# Designing a minibinder for an OmpA-like domain

The target is an OmpA-like domain-containing protein from Bacteroidales.

Target sequence: MLPAIYFAFDSDVVDTQKYATELNTIVSALKEFGDTDVTITGYTDHKGSNAYNDKLSVRRAEAVKNYLIGEGISASRLSVLGAGEDPKTEGEEALTIKARRVEVAK

Starting binder sequence: MTYEEALDEAAEILRESEDKEEAKKELLEKYEDFLKEIFKKEKKRFVKNHGQEMDEEDEDKYWRSVKLDFITQGLDKAQ

Here is the predicted structure of the unmutated complex.
């Protein structure tokens, strides 16, 4: 499983210093399996409106997609999905950085 | 003090603690002013991105979120 990339509150900025290792792992895996298409799915924590979070989740996924393109991954392999509020986190965890993430998966 | 420096300190306290729940309470008290400065920056970003101030309910929820983020990342770093 590829590592997730996490985001600060209300941000769509990929922190390439903090997540350098995770980003390198994703890039290396995609280059090693060069004919595999992937979906980049963005999520938000459970604060704010659904409409705002739907858009923010897309922007987060797009930011990661743009990073991967800059690292040489073909855009045609990369699909973006904004999932809005993260359905996998509940309770207090849904208010934390664990919900503010992007996942890259087949 | 940077956020990462605060997390390093928090992680060490959590690693050495015999009672993790008590350590979390002590950390939130110790770093309250630091976390309030973080929250102040987040409120400014909220206004920039949403065009309006947080209401009282949002302020309470977002402040709780700042505290939970600090503890969550401290625990992750302590492992």
């Amino acid at each position: 499983m590829l590592p997730a990339i996490y985001f600060a509150f209300d941000s769509d900025v990929v922190d390439t210093q903090k997540y350098a290792t995770e980003l390198n792992t994703i890039v290396s895996a995609l280059k090693e399996f060069g004919d595999t298409d992937v979906t980049i799915t963005g999520y938000t924590d459970h604060k704010g409106s659904n409409a705002y979070n739907d858009k923010l989740s897309v922007r987060r996924a797009e930011a990661v997609k743009n990073y991967l393109i800059g690292e040489g991954i073909s855009a045609s392999r990369l699909s973006v999905l904004g999932a809005g509020e993260d359905p996998k986190t509940e309770g207090e965890e849904a208010l934390t950085i664990k919900a503010r993430r992007v996942e890259v998966a087949k | 003090m940077t956020y990462e420096e605060a997390l390093d300190e928090a992680a060490e306290i959590l690693r050495e603690s015999e009672d993790k729940e008590e350590a979390k309470k002590e950390l939130l008290e110790k770093y309250e002013d630091f976390l309030k400065e973080i929250f102040k920056k987040e409120k400014k970003r909220f206004v920039k991105n949403h065009g309006q101030e947080m209401d009282e309910e949002d302020e309470d929820k977002y402040w709780r979120s700042v505290k939970l983020d600090f503890i969550t990342q401290g625990l992750d770093k302590a492992q």

All structures here are generated by computer, and every effect on binding is predicted from them rather than measured.

## Helices 2 and 3 along the target's loops

The binder's E42, in helix 2, rests against target F9, while its L68, in helix 3, lies against target E92 and L95. Does changing E to Q at position 42 and L to D at position 68 reduce the binder's hold? Yes, the predicted hold is greatly reduced, and the starting design remains the reference, the best so far on which each step builds. The variant cannot be placed reliably on the target. Aspartate may be repelled by E92 and suit L95 poorly, though either replacement could be responsible.

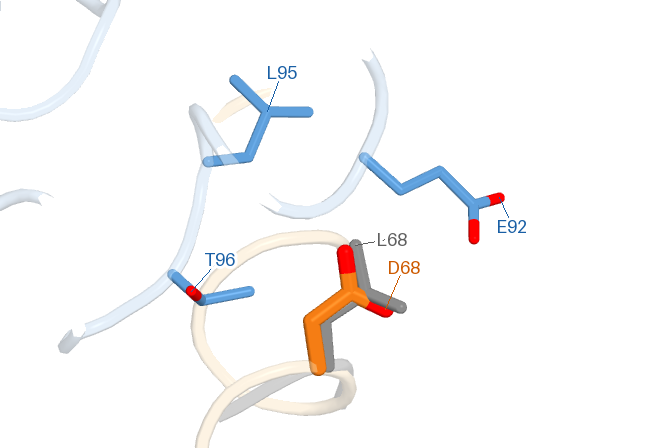
L to D at position 68, overlaid on the earlier pose near target E92, L95 and T96, with the old side chain gray, the new one orange and the target's residues blue. Dashes in these pictures mark polar contacts in a single prediction; the text follows the consensus of the predictions, so the two can differ.

Binder K61, in helix 3, hydrogen bonds to the backbone of target H46 and touches K47 and L95. Does binding rise with K to E at position 61, plus E to A at position 42 beside target F9? No, predicted binding falls, and the binding geometry becomes uncertain. Glutamate cannot donate lysine's hydrogen bond, which may contribute.

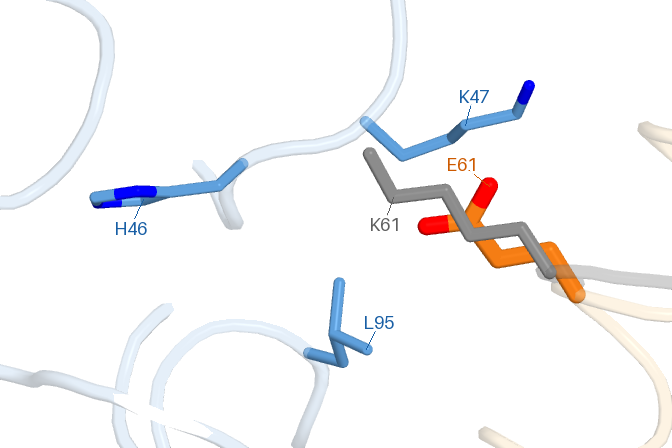
K to E at position 61, with target H46, K47 and L95.

Binder R45, in helix 2, hydrogen bonds to the backbone of target F9 and leans on D10. Binder Y62, in helix 3, sits against target F9 and K47. Do R to Q at position 45 and Y to F at position 62 make the binder stick better? No, predicted binding stays roughly where it was, so the reference stands. Q45 bonds to the D10 backbone instead, and F62 keeps both neighbors. Apparently neither arginine's charge nor tyrosine's hydroxyl is essential.

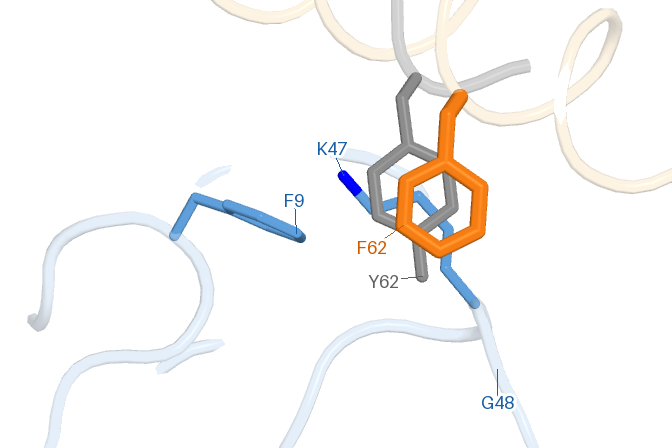
Y to F at position 62, with target F9, K47 and G48.

Binder N49, in helix 2, hydrogen bonds to both the side chain and backbone of target D10, and T72, in helix 3, touches target K98. With N to L at position 49 and T to S at position 72, is binding tighter or looser? Looser, the prediction says, with no dependable placement. Leucine has no polar group to offer D10, a plausible cost, although the smaller serine may also matter.

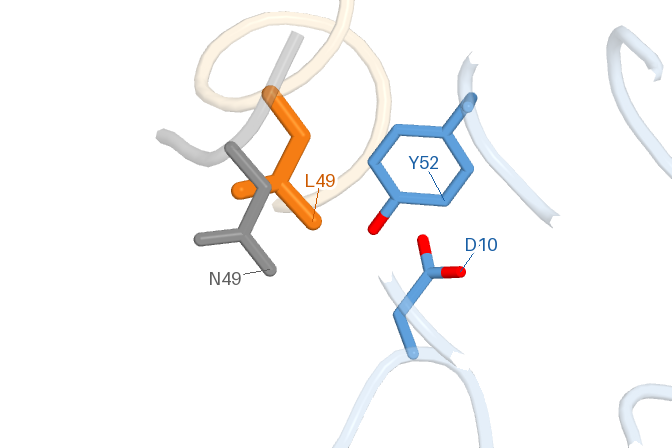
N to L at position 49, with target D10 and Y52.

Binder E4, in helix 1, forms a salt bridge with target K18. Binder Q73, in helix 3, hydrogen bonds to that same lysine and touches I97. Do E to Q at position 4 and Q to R at position 73 weaken the hold? Yes, the predicted hold drops sharply, and the modelled arrangement is unreliable. Removing a negative charge and adding a positive one probably makes this patch unwelcoming to K18.

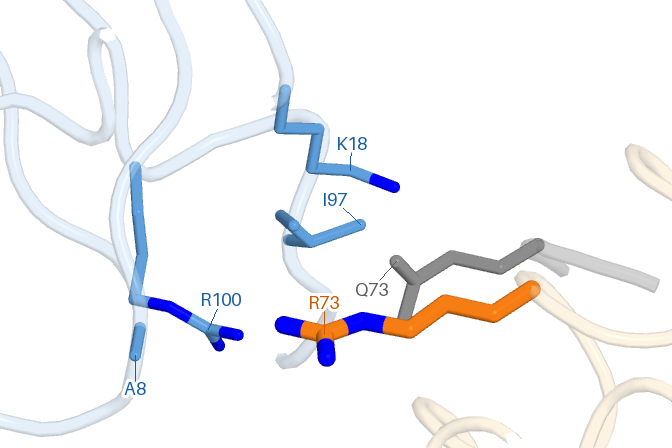
Q to R at position 73, with target A8, K18, I97 and R100.

The next step takes R to N at position 45, which meets target F9 and D10, and Q to F at position 73, which meets target K18 and I97. Does binding rise? No, it is predicted to fall steeply, without a clear docking position. Phenylalanine cannot hydrogen bond to K18, and asparagine may be too short to reach the F9 backbone.

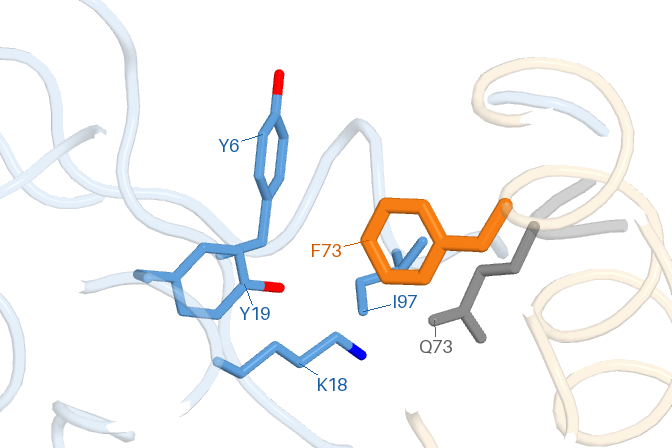
Q to F at position 73, with target Y6, K18, Y19 and I97.

Binder H50, in helix 2, hydrogen bonds to target D10 and lies against Y52. Does H to N at position 50, with Y to L at position 62 beside target F9 and K47, improve sticking? No, predicted binding gets worse, and the contacts cannot be read with confidence. Both replacements remove a flat ring, which may loosen the fit against the target's loops.

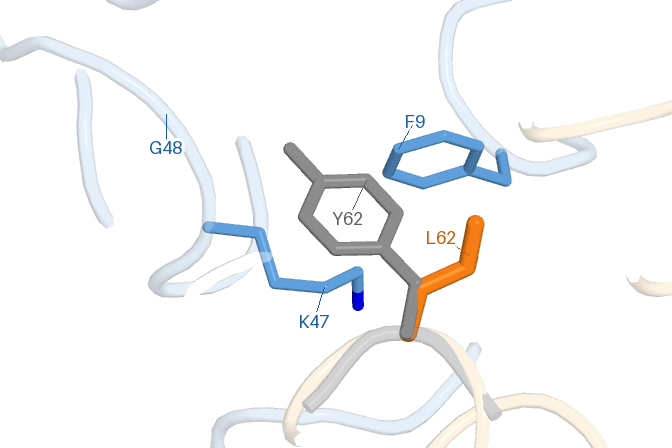
Y to L at position 62, with target F9, K47 and G48.

## Around the target's K47, E92 and L95

Binder S65, in helix 3, hydrogen bonds to target K47 and the L95 backbone. Is binding tighter or looser with S to V at position 65 and R to P at position 45, the neighbor of target F9 and D10? Much looser than the reference in the prediction, and no trustworthy complex emerges. Valine lacks serine's hydroxyl and proline tends to disrupt helices, so either could account for it.

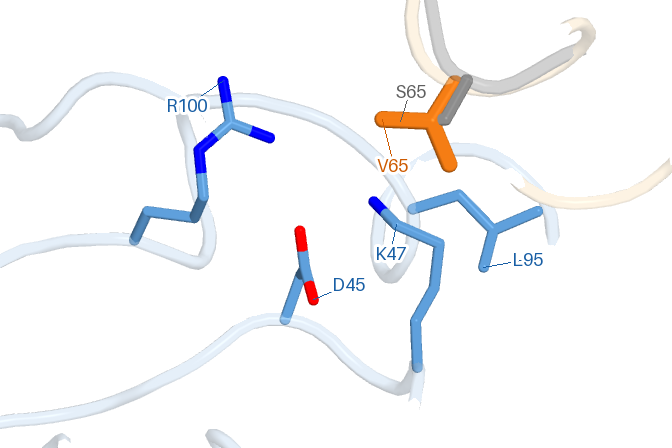
S to V at position 65, overlaid on the earlier pose, with target D45, K47, L95 and R100.

Binder F46, in helix 2, only grazes target F9 and D10. Does F to Y at position 46 reduce the hold when combined with S to N at position 65, between target K47 and L95? Yes, the computed hold is far weaker, and the binder's placement is doubtful. Asparagine is polar but, like valine, larger than serine, so space may be tight here. The tyrosine could also be to blame.

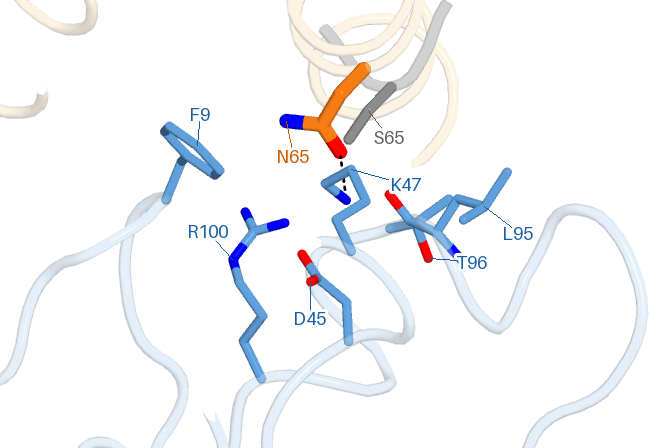
S to N at position 65, with target F9, D45, K47, L95, T96 and R100.

In the binder's helix 3, R64 forms a salt bridge with target E92, while E59 has no lasting target contact. Does binding rise after E to K at position 59 and R to Q at position 64? Yes, predicted binding rises, and this variant becomes the reference. Q64 just brushes E92, and K59 has no regular partner. Binder L68 gains contact with target T96, while K61 loses its bond to the H46 backbone. The salt bridge looks dispensable, but these shifts do not clearly explain the gain.

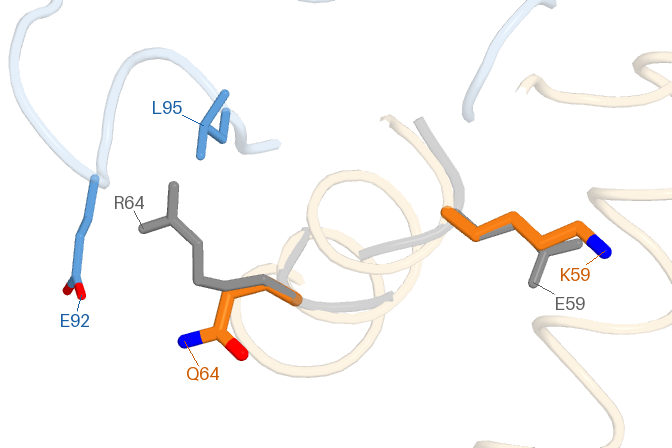
R to Q at position 64 and E to K at position 59, with target E92 and L95.

## Around the target's K18, F9 and D10

Binder E4 pairs with target K18, and H50 meets target D10 and Y52. Do E to K at position 4 and H to M at position 50 make the binder stick better? No, predicted binding is much worse, with no settled geometry. Lysine probably repels K18, and methionine cannot reproduce histidine's hydrogen bond to D10.

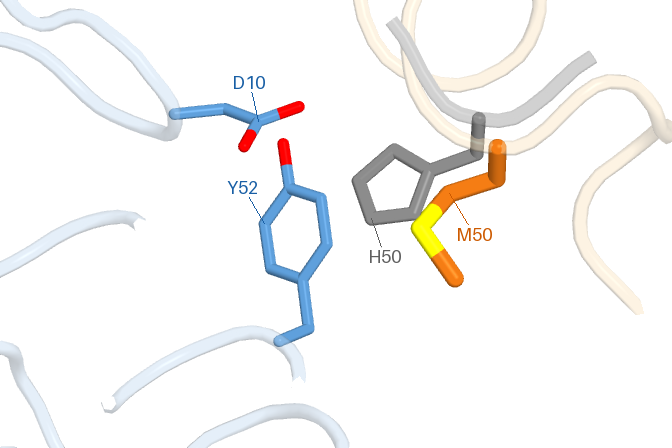
H to M at position 50, overlaid on the earlier pose, with target D10 and Y52.

In the current reference, binder F46 rests on target F9, and R45 bonds to the F9 backbone and touches D10. Do R to K at position 45 and F to I at position 46 tighten or loosen binding? Neither: the variant is predicted to bind about as well, and is not kept. Both new residues touch F9, but the hydrogen bond goes. Binder N49 loses part of its grip on D10 and M54 leaves F9, while binder E42, N49 and H50 pick up target K47, Y52 and G48, respectively. Gains and losses may cancel.

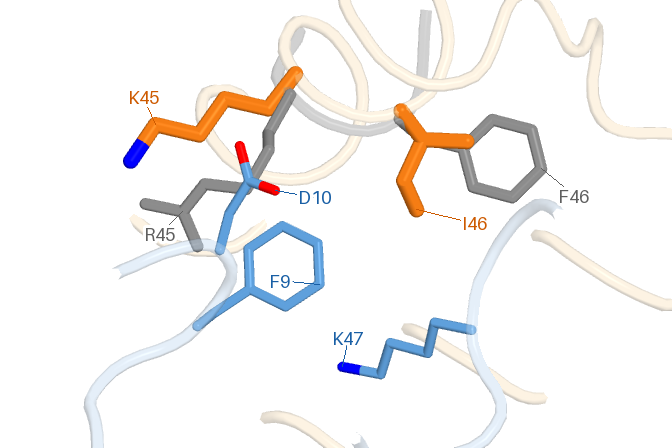
R to K at position 45 and F to I at position 46, with the old binder overlaid on the new pose beside target F9, D10 and K47.

Binder Q73 hydrogen bonds to target K18 and touches I97, whereas E32, in helix 2, makes no consistent target contact. Do E to K at position 32 and Q to E at position 73 reduce the hold? No, the predicted hold becomes firmer, and both replacements join the reference. E73 forms a salt bridge with K18 and keeps I97, while K32 finds no stable partner. Charge pairing is the likely benefit, consistent with the losses seen alongside arginine and phenylalanine at 73, although K32 may contribute.

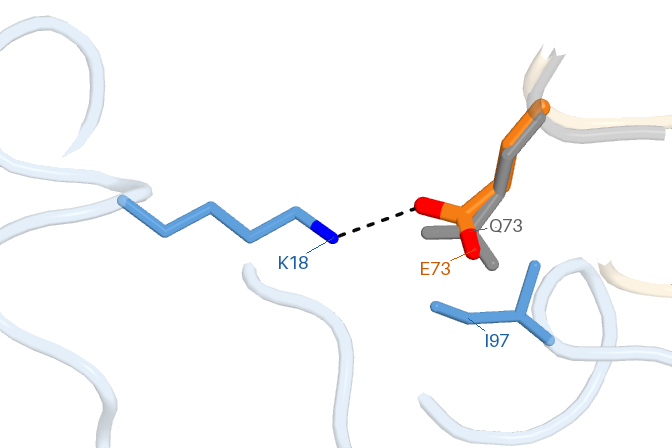
Q to E at position 73, with target K18 and I97.

Binder Y62 lies against target F9 and K47, while nearby D60 has no persistent target contact. Does binding rise with D to E at position 60 and Y to L at position 62? No, it falls in the prediction. E60 still has no steady partner, and L62 keeps F9 but loses K47. Binder S65 also sits less snugly against K47. Since the phenylalanine variant held level and both leucine variants fell, an aromatic ring probably spans these target residues best.

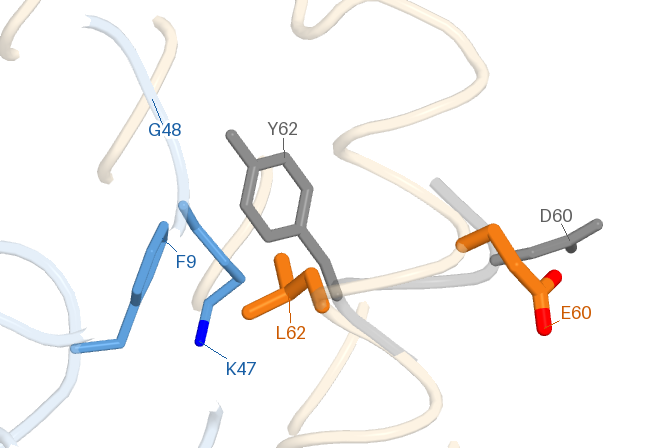
Y to L at position 62 and D to E at position 60, with target F9, K47 and G48.

Binder E42 and F46 both rest on target F9. Do E to Y at position 42 and F to Y at position 46 improve sticking? No, predicted binding is far worse. Both tyrosines still touch F9, and binder K61 loses target L95. Crowding is possible, but the contacts hardly explain so large a drop.

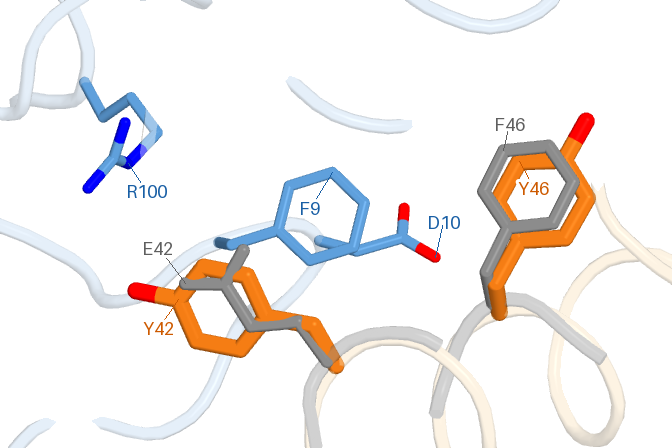
F to Y at position 46 and E to Y at position 42, with target F9, D10 and R100.

Binder M54, in the loop after helix 2, touches target F9, as does E42. With E to D at position 42 and M to I at position 54, is binding tighter or looser? Much tighter, by prediction, and this becomes the reference. D42 stays against F9, I54 has no regular target contact, and binder L68 loses target T96. These contacts do not account for the improvement, and neither replacement can be credited alone.

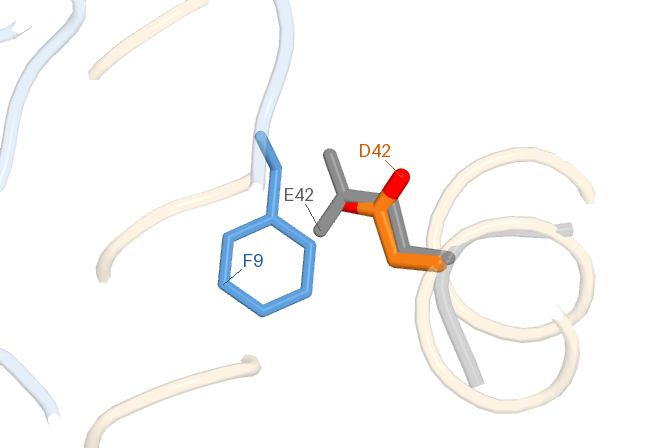
E to D at position 42, with target F9.

Binder E4 pairs with target K18, and N49 hydrogen bonds to target D10. Do E to Q at position 4 and N to F at position 49 weaken the hold? Yes, the predicted hold is greatly reduced. Q4 loses K18, and F49 leaves D10 to lie against target Y52. Binder R45 gains a bond to the D10 backbone, but this apparently cannot make up for the lost polar contacts.

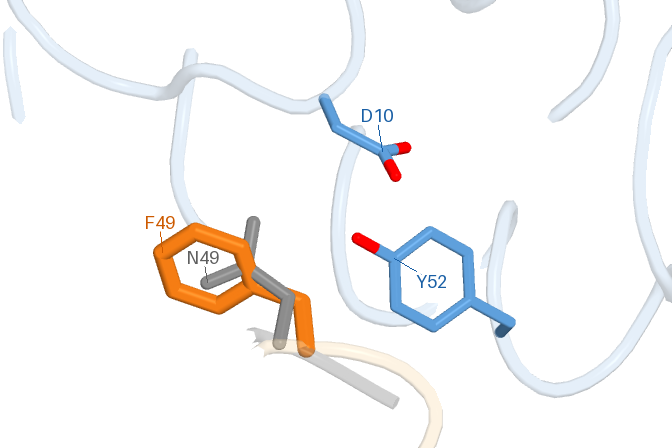
N to F at position 49, with target D10 and Y52.

## The interface as a whole

The best design carries E to K at positions 32 and 59, E to D at 42, M to I at 54, R to Q at 64 and Q to E at 73. It is predicted to bind far better than the starting design, with a confidently modelled interface.

Final binder sequence: MTYEEALDEAAEILRESEDKEEAKKELLEKYKDFLKEIFKKDKKRFVKNHGQEIDEEDKDKYWQSVKLDFITEGLDKAQ

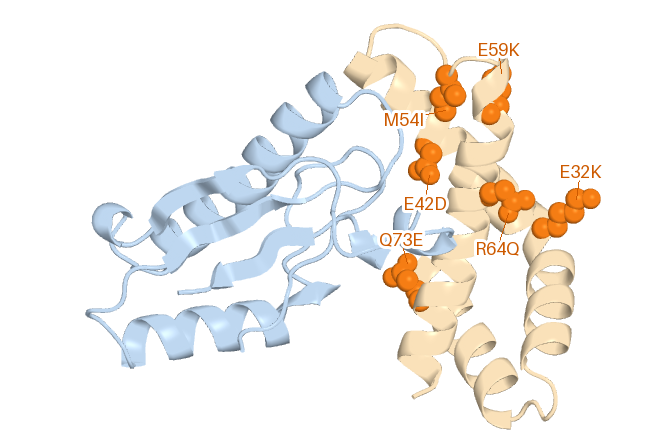
The final complex, with the target pale blue, the binder pale orange and the side chains that differ from the start as orange spheres.

The predictions favor acidic side chains facing the target's positive charges: binder E4 and E73 at K18, D69 at R100 and D76 at K98, although positions 69 and 76 were never varied. Around target D10, they favor hydrogen-bonding residues, N49 and H50. Target F9 is met by an aromatic ring at binder position 62, a hydrophobic residue at 46 and, in the best design, aspartate at 42. Position 45 tolerates arginine, glutamine or lysine. Along target K47 and L95, the predictions favor keeping the binder's K61, small polar S65 and hydrophobic L68.

Because every replacement was tried in a pair, these preferences are inferences. The predictions argue against positive charge near target K18, nonpolar residues at binder positions 49 and 50, proline at 45, tyrosine at 46, leucine at 62, larger side chains at 65 and aspartate at 68.